# Shaping a nanobody against a Treponema toxin

The binder covers a stretch of β-sheet, with neighboring loops and helices, on a type II toxin-antitoxin system RelE/ParE family toxin from Treponema sp. This surface mixes hydrophobic and charged side chains with exposed backbone.

Target sequence: MPNTIHYSPEALADMDDTYDYIRFELQNPIAAKNTIDGIRNAIQDLKTLDNIGVKVFLPNGLETAYRFIHFKKYLIFYRQIEHDVFIDRIMHESRDYIRILFGDVIK

Starting nanobody (VHH): QVQLQESGGGLVQAGGSLRLSCAASGSLLSFSRLGWYRQAPGKQRELVAVIVGLLLGYADSVKGRFTISRDNAKNTVYLQMDSLRPEDTAVYYCNASERNYDDIEYWGQGTQVTVSS

Here is the predicted structure of the unmutated complex.
């Protein structure tokens, strides 16, 4: 039974921001489209494949509720509950995603 | 250009342990992501363990058995593999993603791990 993919408003905004950055700041419309298509295709794999992302742990060894997969250098953070996959955030691996996802709790 | 060289693979009995090393020819601090992948014959390459910033990631099939770590002074990434199973048999690859360049990643040539029952 395939999974249902749910995008959070934040994840949708992340995709728009990623497209806009590559398209306009980097002036590369082909890479912008290819990156967004690649991210969407990676997310579609979650419809038919359970638990293919790595489970995320904090530096102290504490297990979190998040998993991620990646496309190139973009991390796609999600949670899976039964057959529902919730795409929470999509961020470049060089960004301050720890602060965005967890706040300052890791200090 | 950075080179990655894996070592520590070999033949081991089920239930045994093995420690893989990945020596980088440059500083590990230049990478935004460090990880281990594996590929068994006829299967797709899969991410096994990864360090991204302060976060650690493990595939479900290995969590609790494998531990990724790094030694910045030796420019080396490790994969400690405990409680090995025959299904862990694969070629293991080290991977590093360049911090300052989005399209630059480095791969080692791989090291074979074979777990006999």
């Amino acid at each position: 039974m395939p999974n249902t993919i749910h995008y959070s408003p934040e994840a949708l905004a992340d995709m728009d921001d990623t497209y806009d950055y590559i398209r306009f700041e980097l002036q590369n419309p082909i890479a912008a489209k290819n990156t967004i298509d690649g991210i969407r295709n990676a997310i579609q794999d979650l419809k038919t494949l359970d638990n293919i992302g790595v489970k995320v742990f904090l530096p102290n060894g504490l297990e979190t509720a998040y998993r991620f997969i990646h496309f190139k250098k973009y991390l796609i953070f999600y949670r899976q509950i039964e057959h529902d996959v919730f795409i929470d955030r999509i961020m470049h691996e060089s960004r301050d995603y720890i602060r965005i996802l967890f706040g300052d709790v890791i200090k | 250009q950075v080179q990655l060289q894996e070592s520590g693979g070999g033949l081991v009995q089920a239930g045994g342990s093995l420690r893989l090393s990945c020596a980088a020819s440059g500083s590990l601090l230049s990478f935004s992501r460090l990880g281990w992948y594996r590929q068994a014959p006829g299967k797709q390459r899969e991410l096994v363990a990864v360090i991204v910033g302060l976060l650690l990631g493990y595939a479900d099939s290995v969590k609790g058995r494998f531990t990724i770590s790094r030694d910045n002074a030796k420019n080396t990434v490790y994969l400690q593999m405990d409680s090995l199973r025959p299904e862990d048999t694969a070629v293991y690859y080290c991977n590093a993603s360049e911090r300052n360049y989005d399209d630059i990643e480095y791969w080692g040539q791989g090291t074979q791990v074979t777990v006999s029952s």

Numbering runs sequentially along each chain, not by an antibody scheme, and every mutation is in the binder. All structures and binding effects here are computed predictions, not measurements. The starting design is the current lead until a variant surpasses it.

## Variant 1

Problem: What is the predicted binding consequence of Y58→L/D103→L?

Solution: Decline. In CDR2, leucine keeps the tyrosine's backbone hydrogen bond to target K55 and still rests against target F57. CDR3 position 103 stays peripheral, but nearby Y101 and D102 lose hydrogen bonds to target K73 and H92, while Y101 settles against target Y21 and H92. Either mutation could be responsible.

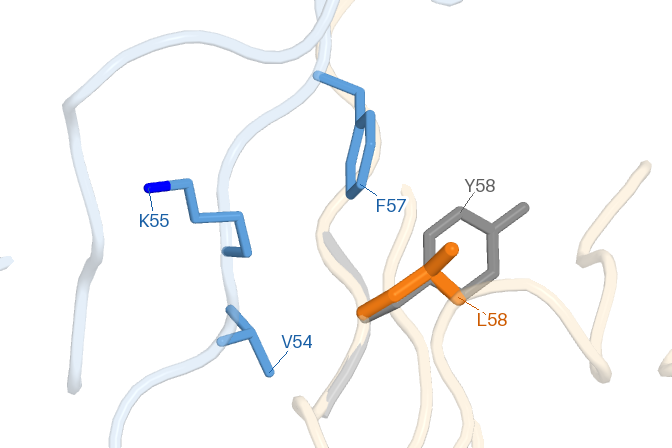
Y58→L beside target V54, K55 and F57, with the old side chain gray, the new one orange and target residues blue. The close-ups each come from a single predicted structure, whose polar contacts are dashed; the text counts only contacts that most of the models share.

## Variant 2

Problem: How would you describe the predicted impact of S32→K/L56→W/A59→I on binding?

Solution: Strongly negative, most likely, and the complex cannot be modeled reliably. In the lead, CDR1's S32 hydrogen-bonds to target E93, while in CDR2, L56 pairs with the backbone of target F57 and A59 grazes target V54. All the replacements are larger, so crowding is plausible.

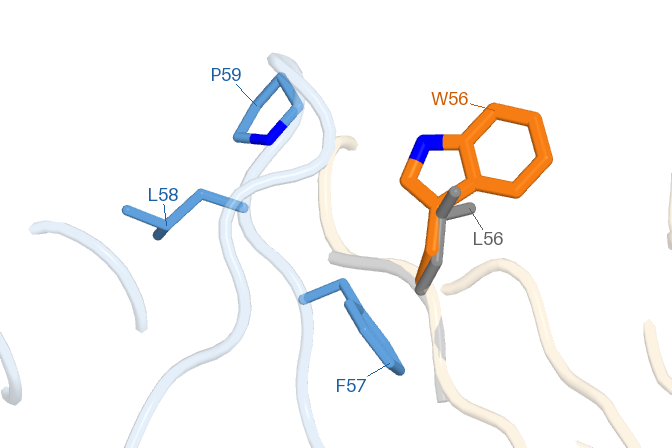
L56→W near target F57, L58 and P59.

## Variant 3

Problem: D102→Q/D103→V is predicted to impair recognition of the target. True?

Solution: True, and severely, with no dependable binding arrangement. In the lead's CDR3, D102 hydrogen-bonds to target K73 and H92, and D103 brushes target K73. Removing both negative charges beside the target's lysines may weaken the attraction.

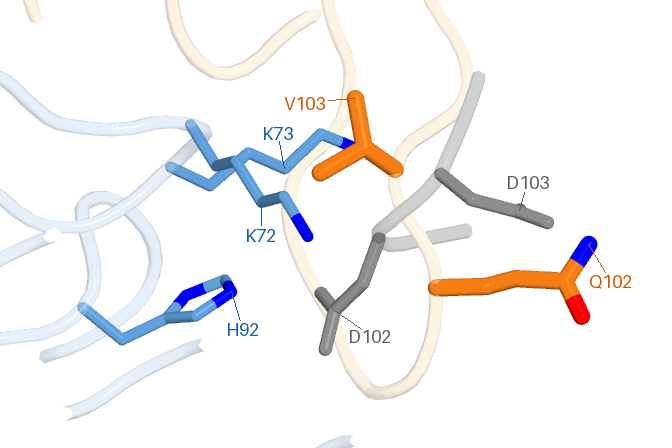
D102→Q/D103→V laid onto the lead's pose, near target K72, K73 and H92.

## Variant 4

Problem: Is V52→Y/G57→Y/D103→N predicted to bind less or more avidly than the current lead?

Solution: Far less avidly, and its placement is uncertain. In the lead's CDR2, V52 lies against target Y97 and G57 skims target V54 and K55, so tyrosines may not fit. The simultaneous loss of CDR3's charge at 103 prevents singling out a cause.

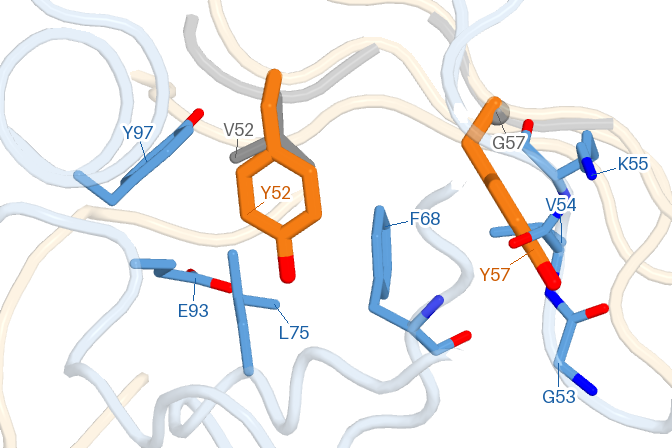
V52→Y/G57→Y laid onto the lead's pose, near target V54, K55, F68, L75 and Y97.

## Variant 5

Problem: Assume L56→V/Y101→I is introduced. Is binding predicted to drop?

Solution: No, it is predicted to stay level. CDR2 position 56 still pairs with the backbone of target F57, and CDR3 position 101 still hydrogen-bonds to target K73. Both use their main chain, which probably explains the tolerance.

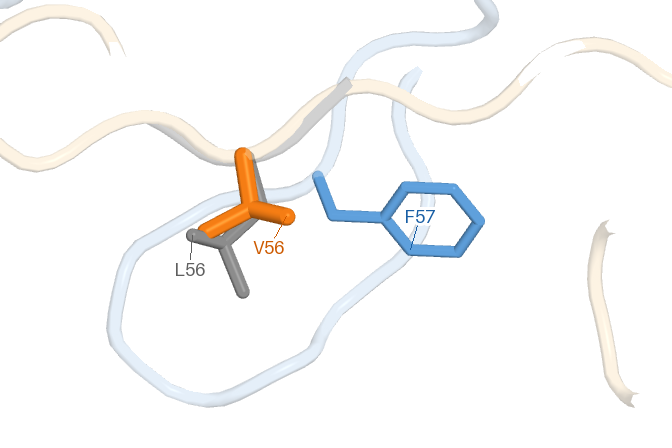
L56→V beside target F57.

## Variant 6

Problem: Is R33→Y/G53→L/L54→I expected to enhance or reduce affinity?

Solution: It is expected to reduce it. CDR1 position 33 trades its salt bridge with target E93 for contact with target H70. In CDR2, I54 touches target P59 as well as I98, but L53 leans on target Y97 without the glycine's backbone hydrogen bond. In CDR3, S97 and D102 lose hydrogen bonds, though D103 gains a salt bridge to target K72. The added contacts apparently fail to offset the combined losses.

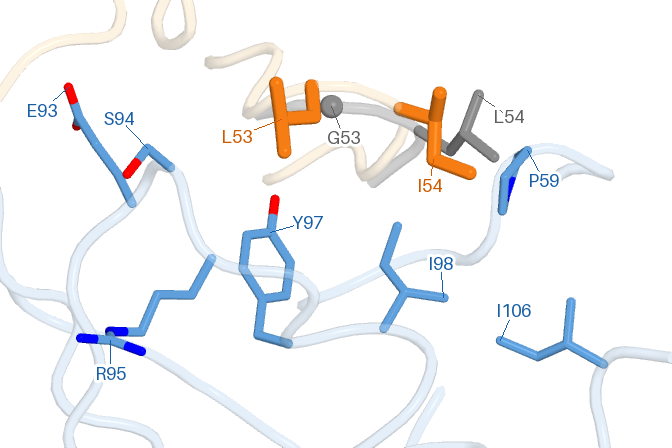
G53→L/L54→I near target P59, E93, Y97 and I98.

## Variant 7

Problem: What verdict describes the predicted change in binding with Y101→G/I104→A?

Solution: None. Glycine keeps the backbone hydrogen bond to target K73, and alanine, like isoleucine, only grazes that lysine. These CDR3 side chains seem dispensable in this design, as does binder D102's hydrogen bond to target H92, which disappears.

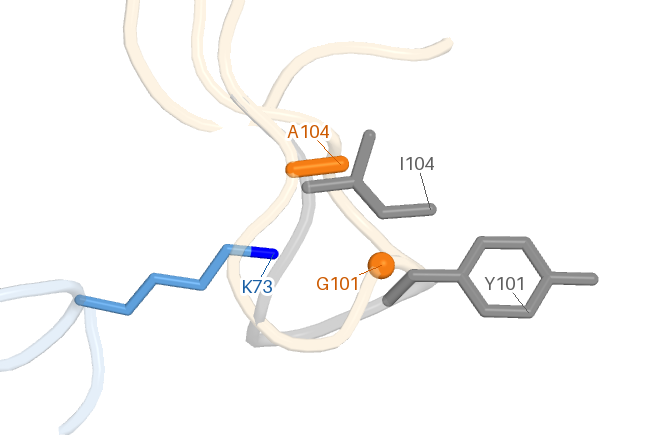
Y101→G/I104→A beside target K73.

## Variant 8

Problem: What impact is G57→F/Y58→R predicted to have on binding?

Solution: A very negative one, most likely, with no trustworthy model of the complex. In the lead, these CDR2 residues run along the target's strand, Y58 pairing with target K55 and covering target F57. A ring replacing glycine could push the strands apart, and arginine may be unwelcome near the lysine.

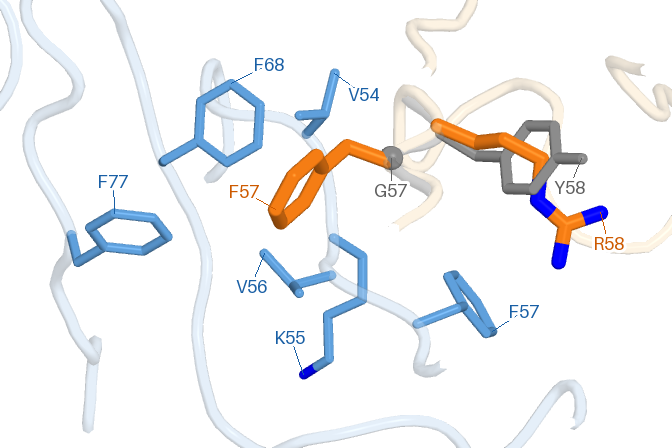
G57→F/Y58→R laid onto the lead's pose, near target V54, K55, V56, F57 and F68.

## Variant 9

Problem: True or false: E98→A/N100→T is predicted to impair recognition?

Solution: True, and badly enough that the binder cannot be placed with confidence. Yet in the lead's CDR3, E98 bonds to target K73 only through its backbone, and N100 has no stable contact. The contacts do not explain this result.

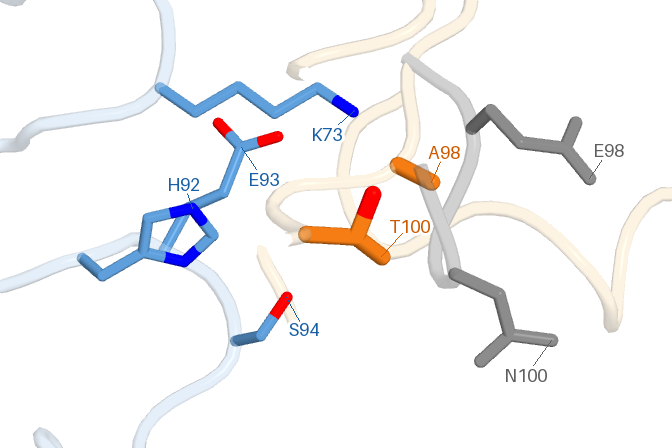
E98→A/N100→T laid onto the lead's pose, near target K73, H92, E93 and S94.

## Variant 10

Problem: Would S32→T/L56→S bind less or more avidly than the current lead, by prediction?

Solution: More avidly, and it becomes the current lead. In CDR1, threonine keeps a hydroxyl for hydrogen bonding to target E93 and, with its extra methyl, also touches target S94. In CDR2, serine preserves the backbone pairing with target F57. Binder D103 also gains a salt bridge to target K72. Neither mutation can be credited alone.

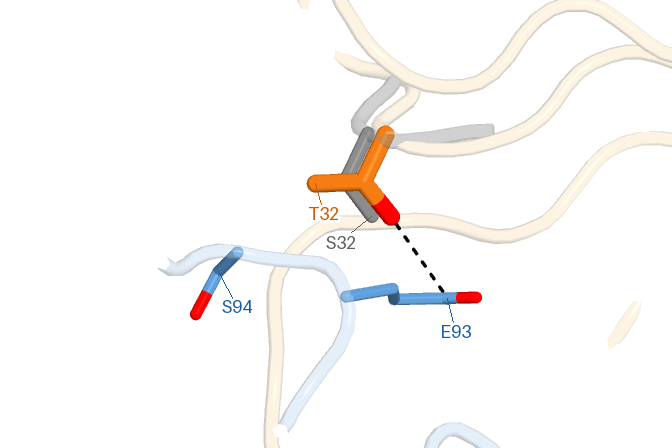
S32→T beside target E93 and S94.

## Variant 11

Problem: Suppose S56→F/R99→P is introduced. Is binding predicted to drop?

Solution: No, it is predicted to rise, and both mutations join the lead. In CDR2, phenylalanine keeps the backbone pairing with target F57 and adds contact with target P59, a natural partner for an aromatic ring. In CDR3, proline sits against target S94, which arginine only brushed, and may stiffen the loop. Either or both could contribute.

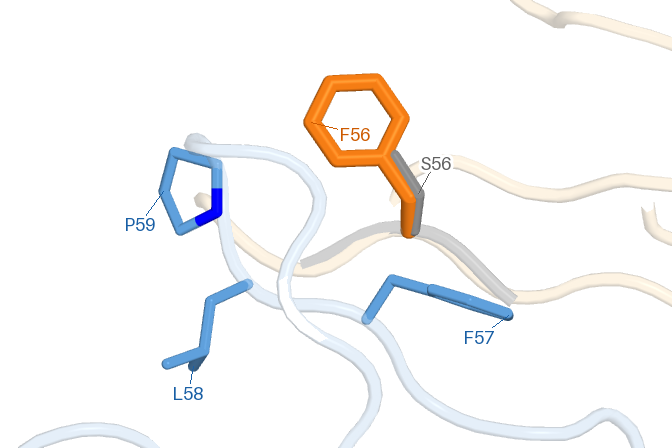
S56→F beside target F57, L58 and P59.

## Variant 12

Problem: Is R33→L/E98→P expected to be affinity-enhancing or affinity-reducing?

Solution: It is expected to be neither, so the lead stands. CDR1 position 33 gives up its salt bridge with target E93 and nestles against target F68, H70 and L75, while binder L55 reaches target F102. In CDR3, proline keeps the backbone bond to target K73, but S97, P99 and N100 lose contacts with target E93, S94 and K73, respectively. Gains and losses appear to cancel.

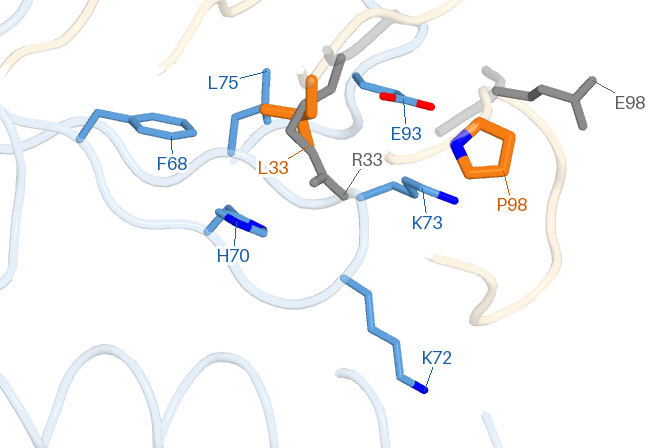
R33→L/E98→P near target F68, H70, K73, L75 and E93.

## Variant 13

Problem: Can you sum up the predicted effect of L54→W/F56→Y/E105→Q on binding?

Solution: Decline, and a large one. The new CDR2 rings still meet target I98 and P59, and CDR3 position 105 stays marginal. However, binder V52 loses contact with target F68 and L75, and binder L55 with target L58. The bulkier residues may unseat CDR2, though the lost charge at 105 could also matter.

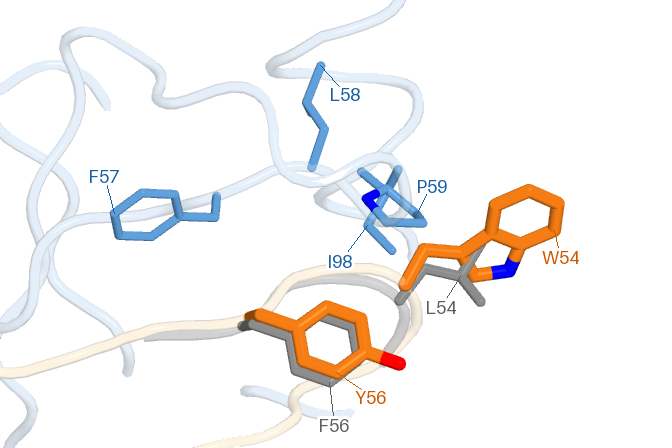
L54→W/F56→Y near target F57, L58, P59 and I98.

## Variant 14

Problem: How would you describe the predicted impact of L55→Y/G57→A?

Solution: Sharply negative, most likely, leaving no reliable binding geometry. Both sit in CDR2, where the lead's L55 fits among target V56, L58, F77, Y97 and I98. That hydrophobic pocket may reject a larger, polar-tipped ring, and even a methyl at 57 may crowd target V54 and K55.

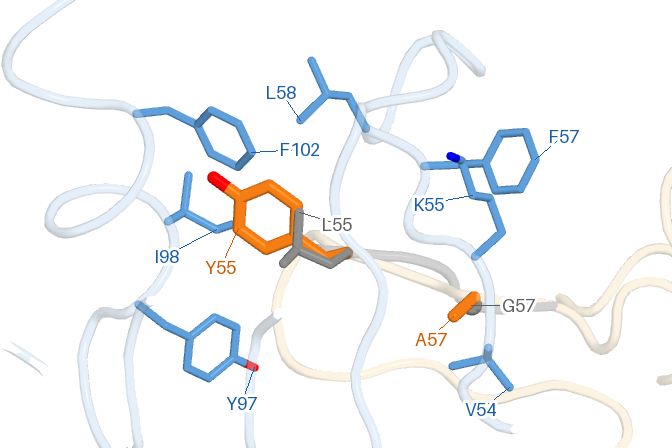
L55→Y/G57→A laid onto the lead's pose, near target V54, K55, L58, Y97 and I98.

## Variant 15

Problem: G53→F/Y58→V/E105→Y is predicted to impair recognition. Is that true?

Solution: True, greatly so, and the modeled placement is doubtful. In the lead's CDR2, G53 hydrogen-bonds to target Y97 and Y58 covers target F57, while CDR3's E105 skirts target H70 and K72. As in variants 1 and 6, losing the tyrosine or enlarging the glycine may disturb CDR2, but neither is tested alone.

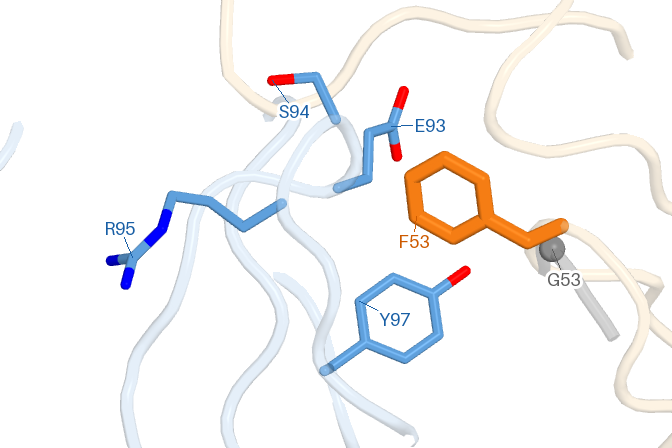
G53→F laid onto the lead's pose, near target E93, S94, R95 and Y97.

## Variant 16

Problem: Is R33→L/E98→P/N100→G predicted to bind less or more avidly than the current lead?

Solution: More avidly, and all three mutations carry forward. CDR1's L33 exchanges the salt bridge with target E93 for contact with target L75, P98 keeps the backbone bond to target K73, and binder L55 reaches target F102. Binder S97 and P99 again lose their contacts. CDR3 position 100 shifts its hydrogen bonds from target K73 and H92 to H92 and E93.

Only N100→G separates this design from variant 12, so glycine earns the credit in this background. Its flexibility may let the loop settle beside the adjacent prolines.

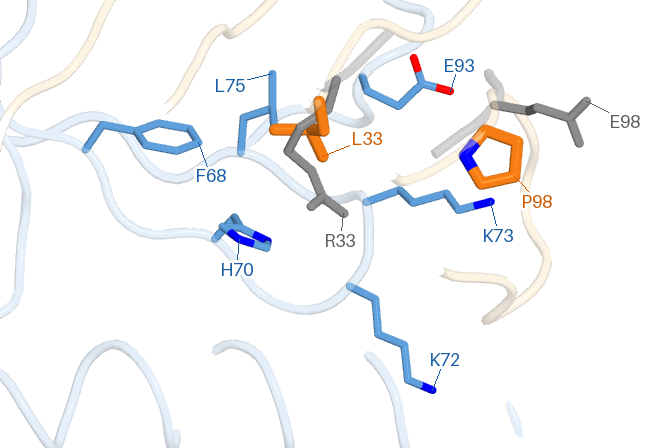
R33→L/E98→P near target F68, H70, K73, L75 and E93.

## Variant 17

Problem: If D102→N/I104→L is introduced, is binding predicted to drop?

Solution: No, it is predicted to hold steady, and the lead is unchanged. In CDR3, asparagine replaces the salt bridge to target K73 with hydrogen bonds, and position 104 keeps its backbone bond to the same lysine. A neutral polar partner seems sufficient here.

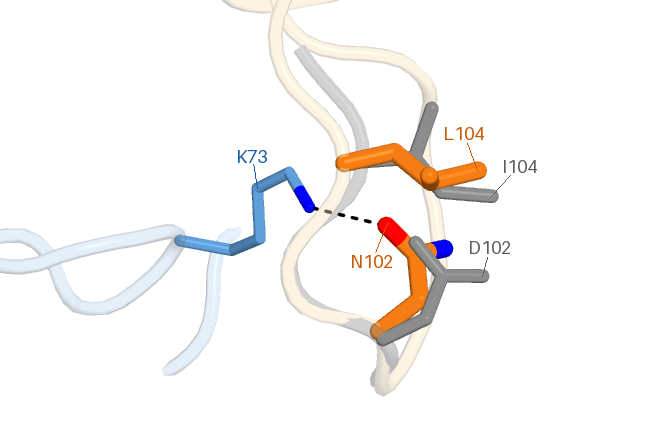
D102→N/I104→L beside target K73.

## Variant 18

Problem: Should F56→L/G57→R be expected to enhance or reduce affinity?

Solution: It is expected to reduce it greatly, and no convincing complex emerges. In the lead's CDR2, F56 touches target P59 and G57 lies close to target V54, K55 and V56. Leucine at 56 is tolerated in the starting design, so suspicion falls on arginine, which probably lacks room.

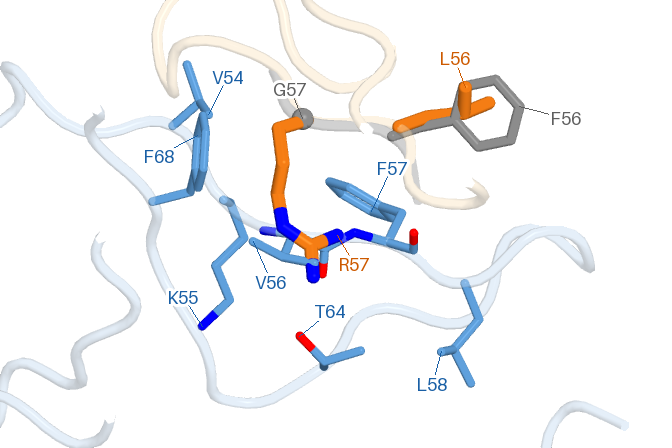
F56→L/G57→R laid onto the lead's pose, near target V54, K55, V56, F57 and L58.

## What this target wants

The best design is variant 16, which carries S32→T/R33→L/L56→F/E98→P/R99→P/N100→G relative to the start. It is predicted to bind far better than the starting design, with a confidently modeled interface.

Final sequence: QVQLQESGGGLVQAGGSLRLSCAASGSLLSFTLLGWYRQAPGKQRELVAVIVGLLFGYADSVKGRFTISRDNAKNTVYLQMDSLRPEDTAVYYCNASPPGYDDIEYWGQGTQVTVSS

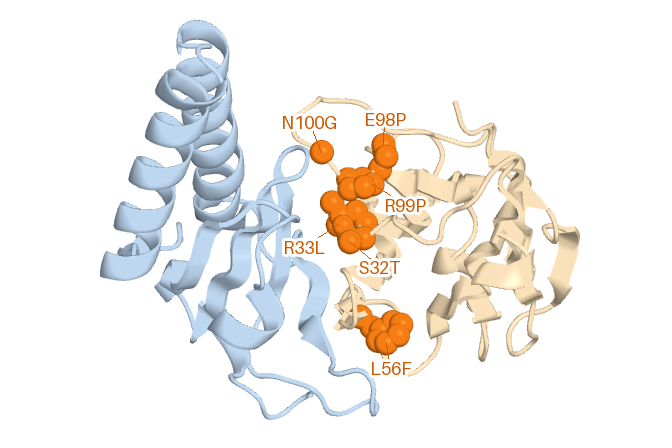
The whole final complex, with the target pale blue, the binder pale orange and side chains that differ from the start as orange spheres.

The predictions favor a CDR2 that pairs with the target's strand through backbone bonds at binder positions 56 and 58, with phenylalanine at 56 meeting target P59 and tyrosine at 58 covering target F57. Medium-sized aliphatic residues suit the hydrophobic patch: binder V52 against target F68, L75 and Y97, binder L54 against target I98, and binder L55 in the adjoining pocket. The unchanged framework adds salt bridges from D60 to target R67 and from K63 to target E63.

In CDR1, the models favor a small hydroxyl residue at 32 for target E93 and accept leucine at 33 against target L75. In CDR3, they favor glycine at 100 following prolines at 98 and 99, with backbone bonds to target K73, H92 and E93. Aspartate or asparagine at 102 suits target K73, and aspartate at 103 pairs with target K72.

The predictions argue against replacing binder G53 or G57, putting large rings at 52, 54 or 55, and losing Y58 or D103. Every such variant fares worse, although each carries other mutations too, so these warnings remain inferences.